The target was a helix-turn-helix protein from Bacillaceae.

Target sequence: MKDVNVILINLDFLKAYLKDKDISQSQFADKVGVTQTTVNRIMNGKRNPGGKFIAGVLRSFNDLSFDEVFYYDKALSTE

Starting minibinder sequence: SKIREEIQDFFDDLEMLFEEMGLGEIVKSFKEAFRGMSYEELIELLKEIKKLLKKFLEELSNEEYSNILIESMIIFLIEEADEIIEEIKKELQ

Co-folded model of the target and the binder:
Amino acid sequence: MKDVNVILINLDFLKAYLKDKDISQSQFADKVGVTQTTVNRIMNGKRNPGGKFIAGVLRSFNDLSFDEVFYYDKALSTE
Amino acid sequence: SKIREEIQDFFDDLEMLFEEMGLGEIVKSFKEAFRGMSYEELIELLKEIKKLLKKFLEELSNEEYSNILIESMIIFLIEEADEIIEEIKKELQ
Repeated sequence: MKDVNVILINLDFLKAYLKDKDISQSQFADKVGVTQTTVNRIMNGKRNPGGKFIAGVLRSFNDLSFDEVFYYDKALSTE
Repeated sequence: SKIREEIQDFFDDLEMLFEEMGLGEIVKSFKEAFRGMSYEELIELLKEIKKLLKKFLEELSNEEYSNILIESMIIFLIEEADEIIEEIKKELQ
């Protein structure tokens, strides 16, 4: 049985970064290219980041790297 | 609406996955079509997409040089499709 990885988000880091830059969730959603609904769910820990969110963060914030904001964790295989 | 926004974000993420896999043309058709679909039609579409994603995940999990990012994107989309289907069913009641 092969475990697969999921991408998780370092919420404490990202929240501190956005606060330091004075960026609202609405502004963040616009920059990343996802809806405010998606940003709210991610920031409240209600869902994992999708590929558009990940790419949008890294594209829009050139001073951030994947390993600062995201990390891989193991998930159980579906069968 | 909130559900329609989530479906738009879902298909945007699906397009990104399919571009990585060389299948981008297929998703363009779905992105244009879903806006005219009923909620019942959207549930069936999401179920079919989920079947395809599970097949991709199985094929990729059998390969020795796994693409962790692509596999993570597939798992995310399967979970999101389930969540959207559940939200649509609640709206239909």

All structures and binding outcomes described here were computed, and none was measured.

For the first design, E5D/S61Q/E79I, binding was predicted to improve over the starting sequence. Binder Q61 lay against target K2, replacing a hydrogen bond from the S61 backbone, while the shorter D5 drew back from target T35. Binder position 79 only grazed the target as either glutamate or isoleucine. These contacts did not clearly explain the gain. The design became the reference, the best so far and the basis for further changes.

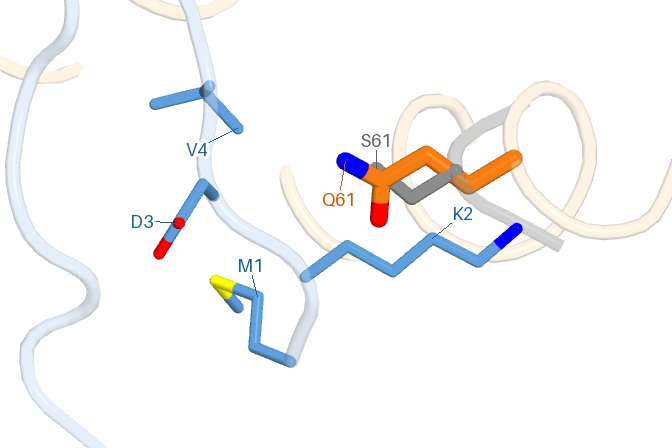
S61Q is shown near target K2, D3 and V4, with the old side chain in gray, the new one in orange and target residues in blue. Dashes in these pictures mark polar contacts in a single prediction; the text follows the consensus of the predictions, so the two can differ.

The E6S/F76N design was predicted to leave the binder better able to bind. Binder F76 had rested on the target loop from R47 to G50; N76 stayed against N48 and hydrogen-bonded to the target backbone at I7 and P49. Binder S6 gave up a salt bridge to target R41. Satisfying backbone groups with a small amide may have outweighed that loss, although neither change was tested alone. Both were carried forward.

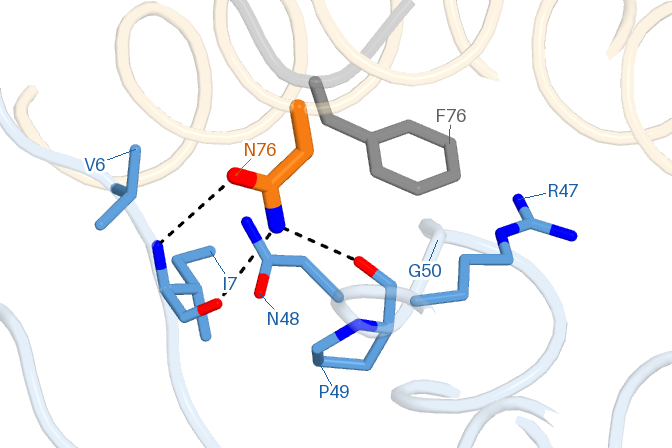
F76N is shown with target I7 and the loop from R47 to G50.

With M73L, the computed affinity rose. In binder helix 4, M73 had only brushed target I7 and G51, whereas L73 settled against both. The branched, less flexible leucine probably fitted this nonpolar patch better, and the design became the reference.

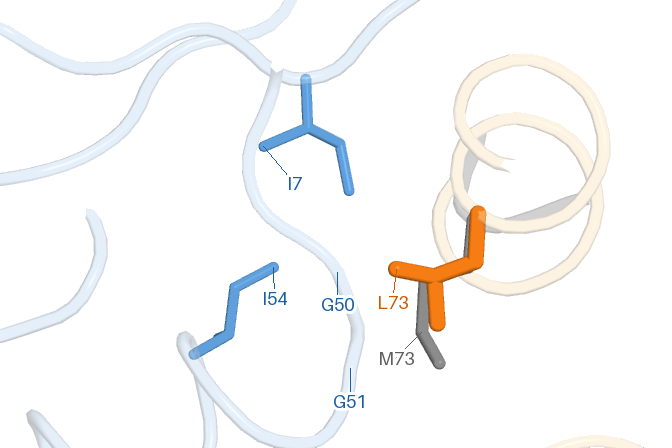
M73L is shown with target I7, G50, G51 and I54.

Judged against the reference, M16Q/K54N/Q61L conferred diminished predicted binding. Binder Q16 traded methionine's packing against target K52 for a hydrogen bond to its backbone, and N54 lost the lysine's contact with target E79. Binder L61 reached target V4 as well as K2. The losses at positions 16 and 54 may have outweighed this added packing, but the effects could not be separated. None of the changes was kept.

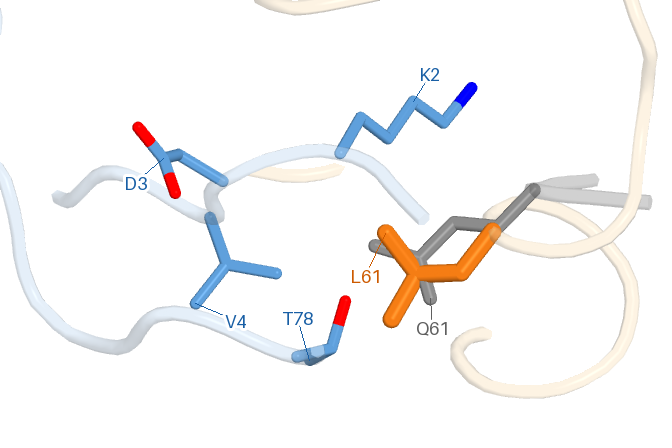
Q61L is shown with target K2, D3, V4 and T78.

The modelled interaction of the L69H/S72Q design lost much of the reference's strength. Binder S72 had hydrogen-bonded to the backbone of target N5 and sat against V6, I7 and Y72, while binder L69 made only glancing contacts. The variant could not be placed reliably on the target, so its contacts were unknown. Glutamine may have been too large for a site so near the target strand. The pair was discarded.

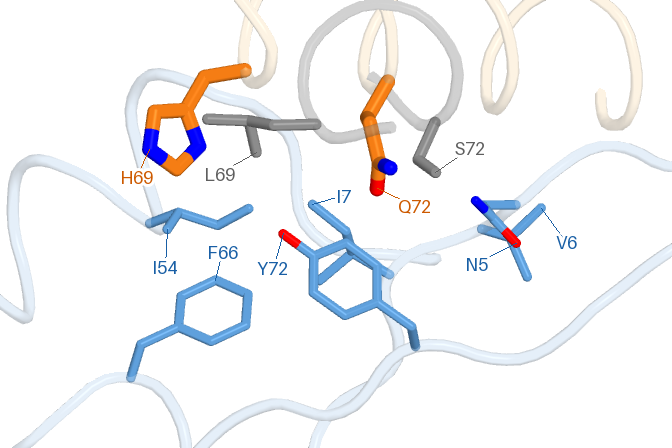
L69H/S72Q is shown with target N5, V6, I7, F66 and Y72.

For S72G/I75A, predicted binding improved. Binder G72 gave up the serine's hydrogen bond and packing, and A75 largely withdrew from target V4. Other binder residues gained, however: L57 met target V4, and Q61 and E71 hydrogen-bonded to the target backbone at D3 and N5, respectively. Smaller side chains on helix 4 plausibly let the target strand settle more favorably against the binder. This design became the reference.

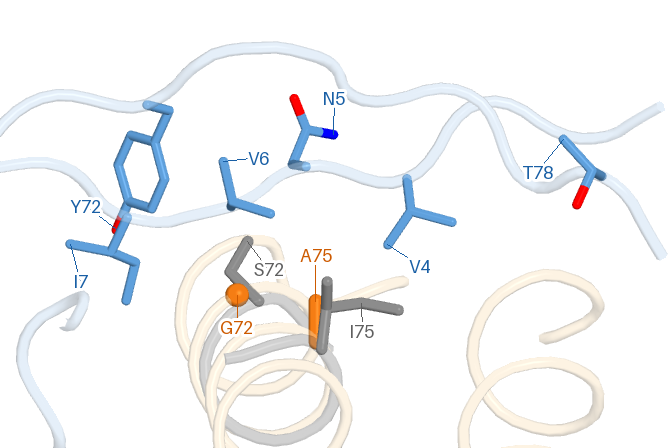
S72G/I75A is shown beside the target strand from V4 to I7.

The L69F design was expected to leave the binder about as able to bind as before. Where binder L69 had skimmed the surface, F69 pressed against target I7, I54 and F66. An aromatic ring is chemically suited to such a hydrophobic patch, and the contacts did not explain why it brought no gain. The reference retained leucine.

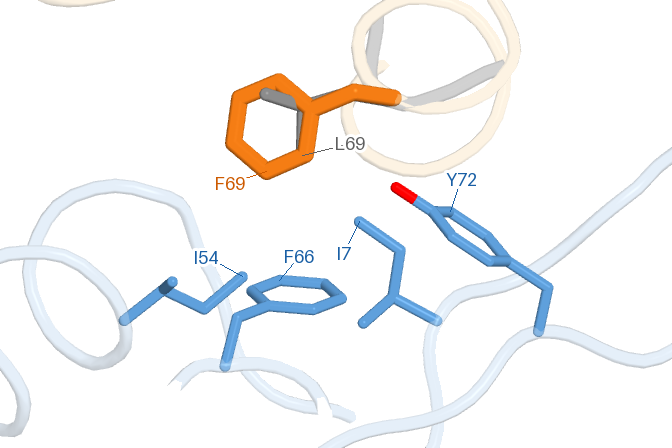
L69F is shown with target I7, I54, F66 and Y72.

With D13G/E71P/N76M, the computed affinity fell sharply, and no dependable binding geometry emerged. In the reference, binder D13 formed a salt bridge with target R47 and a hydrogen bond to the K52 backbone. Binder E71 hydrogen-bonded to target N5, and binder N76 to target I7, N48 and P49. The replacements lacked the polar groups for these bonds, and glycine and proline could also have destabilized their helices. No single change could be blamed, and all were dropped.

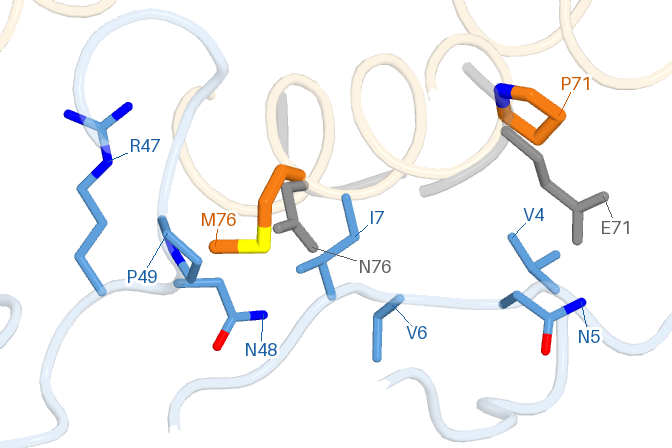
E71P/N76M is shown laid onto the reference pose, near target N5, I7, N48 and P49.

Relative to the reference, M16I/I68E conferred greatly diminished binding in the prediction. Binder I16 still met target K52 but lost methionine's contact with G51. Binder E68 stayed against target Y72 and exchanged packing on N5 for a hydrogen bond, while binder E71 lost its own bonds to that residue. The bond from binder S6 to target R41 also disappeared. Both helix 1 and helix 4 thus seemed less well seated, and the reference stood.

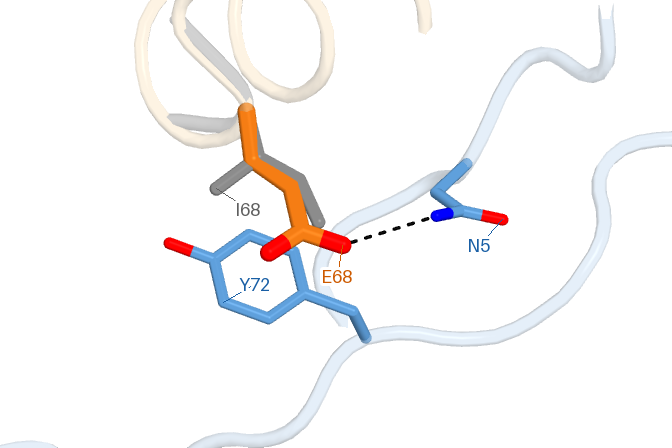
I68E is shown with target N5 and Y72.

The interaction made by D5N/E58A/L69Q was predicted to lose strength. Binder N5 preserved the aspartate's contacts with target T35 and T37, A58 removed a negative charge near target E79, and Q69 remained as peripheral as leucine. Apart from binder K2 leaving target T37, the contacts offered little explanation. A polar glutamine may have been unfavorable beside target I7 and F66. The changes were not retained.

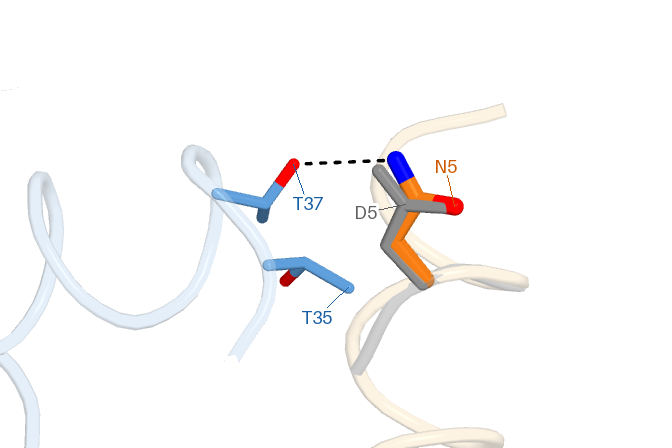
D5N is shown with target T35 and T37.

For Q61E/E71I/G72Y, predicted binding deteriorated severely, and the binder's placement became uncertain. Binder Q61 and E71 had hydrogen-bonded to the target strand at D3 and N5, with binder G72 alongside it. Isoleucine could not supply the glutamate's bonds, and tyrosine probably crowded the strand, in line with the earlier design containing S72Q. Neither design isolated position 72, however. The reference was unchanged.

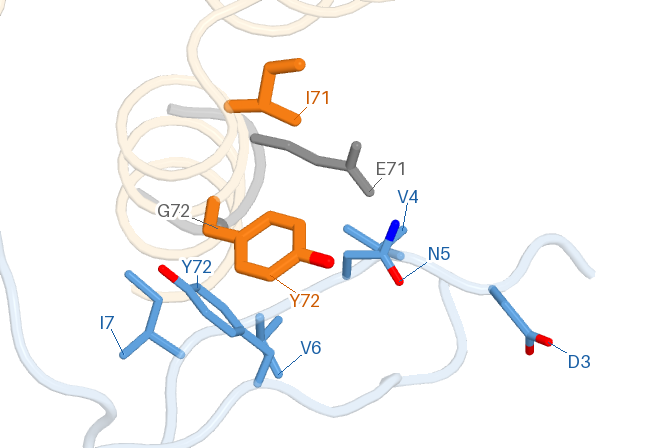
E71I/G72Y is shown with the target strand from D3 to I7 and target Y72.

The E25D/L69F design was predicted to leave binding much as it was. Binder position 25, in helix 2, had no consistent contact with the target as either acid, and F69 again lay against target I7, I54 and F66. The match with L69F alone suggested that E25D had little effect. Neither change was adopted.

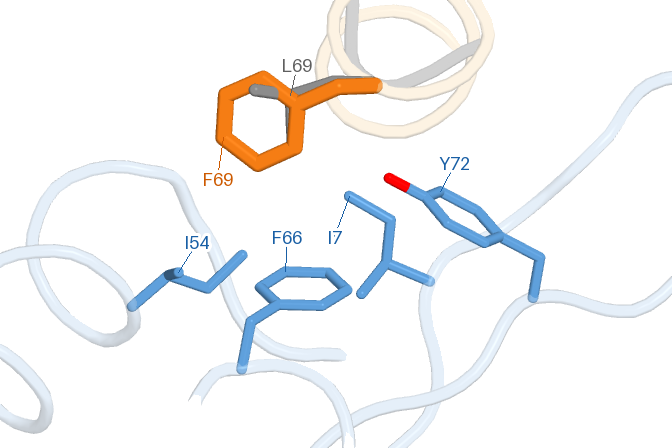
L69F is shown among target I7, I54, F66 and Y72.

With I68E alone, the modelled affinity fell. Binder E68 again hydrogen-bonded to target N5 instead of packing against it, and binder E71 lost both its bonds and its packing there. The new glutamate appeared to displace a more useful partner for N5, and it was rejected. The decline was smaller than for M16I/I68E, implying that M16I had added to the loss in that pair.

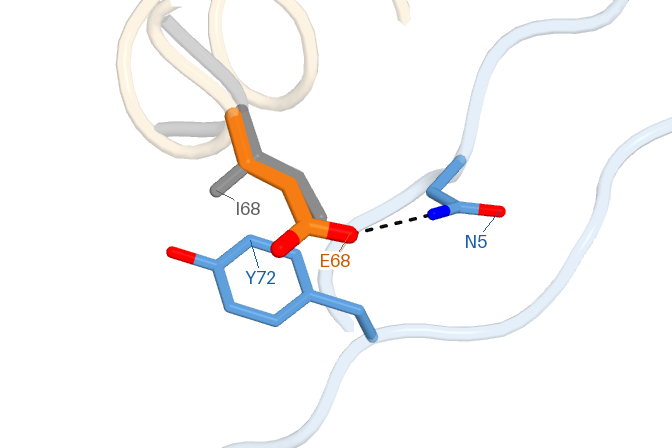
I68E is shown beside target N5 and Y72.

Compared with the reference, K2T/L57V/N76F conferred much weaker predicted binding. Binder F76 rested on target N48, P49 and G50 without the asparagine's hydrogen bonds. Binder V57 touched target M1 rather than V4, and in helix 1 both T2 and D5 lost hold of target T37. The result agreed with a preference for asparagine at position 76, though the other changes may have contributed. The design was set aside.

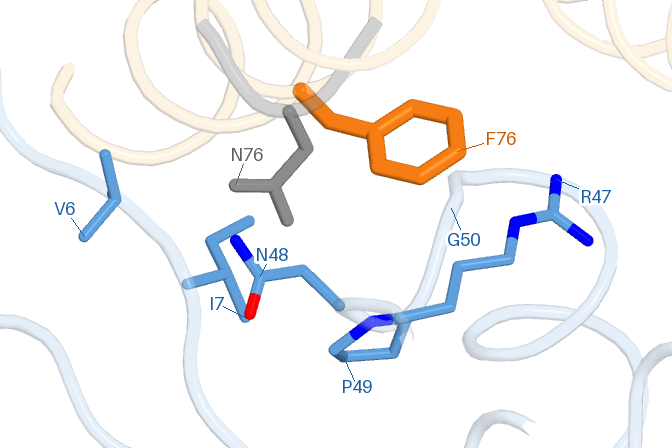
N76F is shown with target I7, N48, P49 and G50.

The computed interaction of E71D/L73M lost strength against the reference. Binder D71, a methylene shorter than glutamate, no longer hydrogen-bonded to target N5, and binder M73 touched target G51 instead of I7. Because leucine had outperformed methionine in isolation, the reversion probably contributed, and the aspartate's shorter reach may have done so too. Neither was kept.

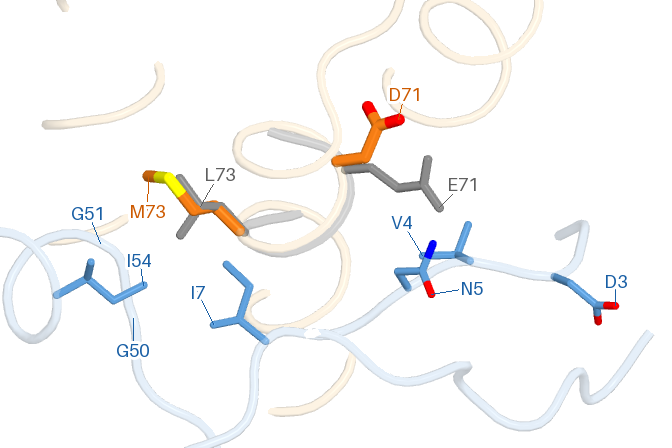
E71D/L73M is shown with target V4, N5, I7 and G51.

For L73P, binding was predicted to deteriorate greatly. Binder L73 had rested against target I7, whereas the variant yielded no trustworthy arrangement of the complex. Proline lacks the backbone amide hydrogen needed within a helix, so it probably distorted helix 4 as well as removing the leucine's packing. The change was rejected.

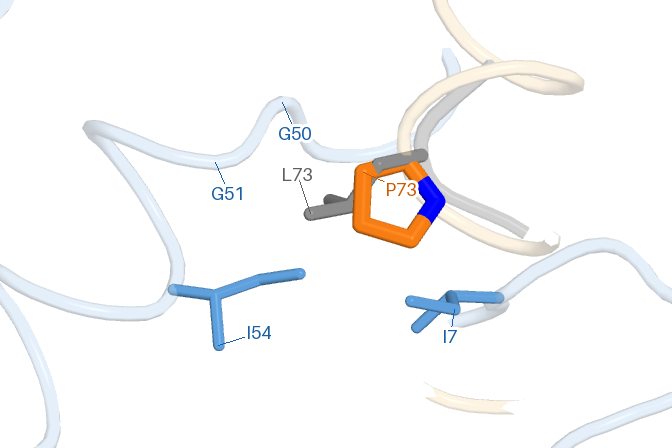
L73P is shown with target I7, G50, G51 and I54.

The best design overall was the reference established by S72G/I75A. It carried E5D/E6S/S61Q/S72G/M73L/I75A/F76N/E79I and was predicted to bind far better than the starting sequence, with a confidently modelled interface.

Final sequence: SKIRDSIQDFFDDLEMLFEEMGLGEIVKSFKEAFRGMSYEELIELLKEIKKLLKKFLEELQNEEYSNILIEGLIANLIIEADEIIEEIKKELQ

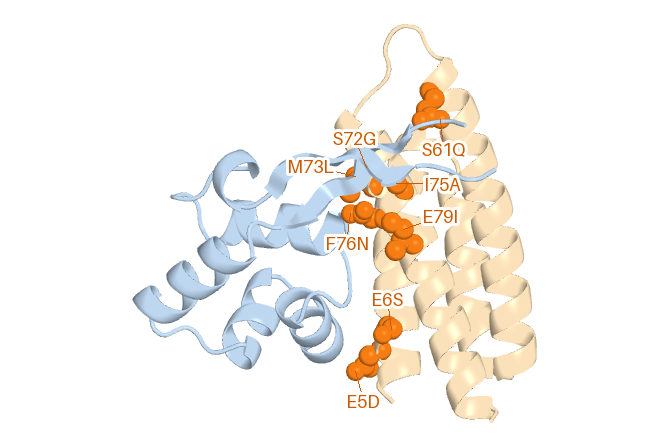
The whole final complex is shown with the target in pale blue, the binder in pale orange and side chains that differ from the start as orange spheres.

Taken together, the predictions favored a binder that hydrogen-bonded to the target's exposed backbone and left room for its strand from D3 to I7. Polar side chains of suitable reach supplied the bonds: binder Q61 to target D3, E71 to target N5, and N76 to target I7 and P49. Small residues at binder positions 72 and 75 were favored as a pair. Nonpolar side chains flanked them, with L57 on target V4, I68 on target N5 and Y72, and L73 on target I7; single changes supported the latter two directly. Binder position 69 accepted leucine or phenylalanine about equally.

Helix 1 carried most of the remaining modelled interface. Binder D5 and D9 bonded to the target threonines T35, T37 and T38, S6 bonded to target R41, and the unbranched, nonpolar M16 covered target G51 and K52. The binder's acidic D12, D13 and E80 formed salt bridges with the target's basic R41, R47 and K52, although their individual contributions were not tested.

The predictions disfavored glutamate at binder position 68 and proline at 73. On the less certain evidence of combined changes, they also argued against bulk at 72, a shorter or nonpolar residue at 71, a hydrophobic residue at 76, a polar residue at 69, and isoleucine or glutamine at 16.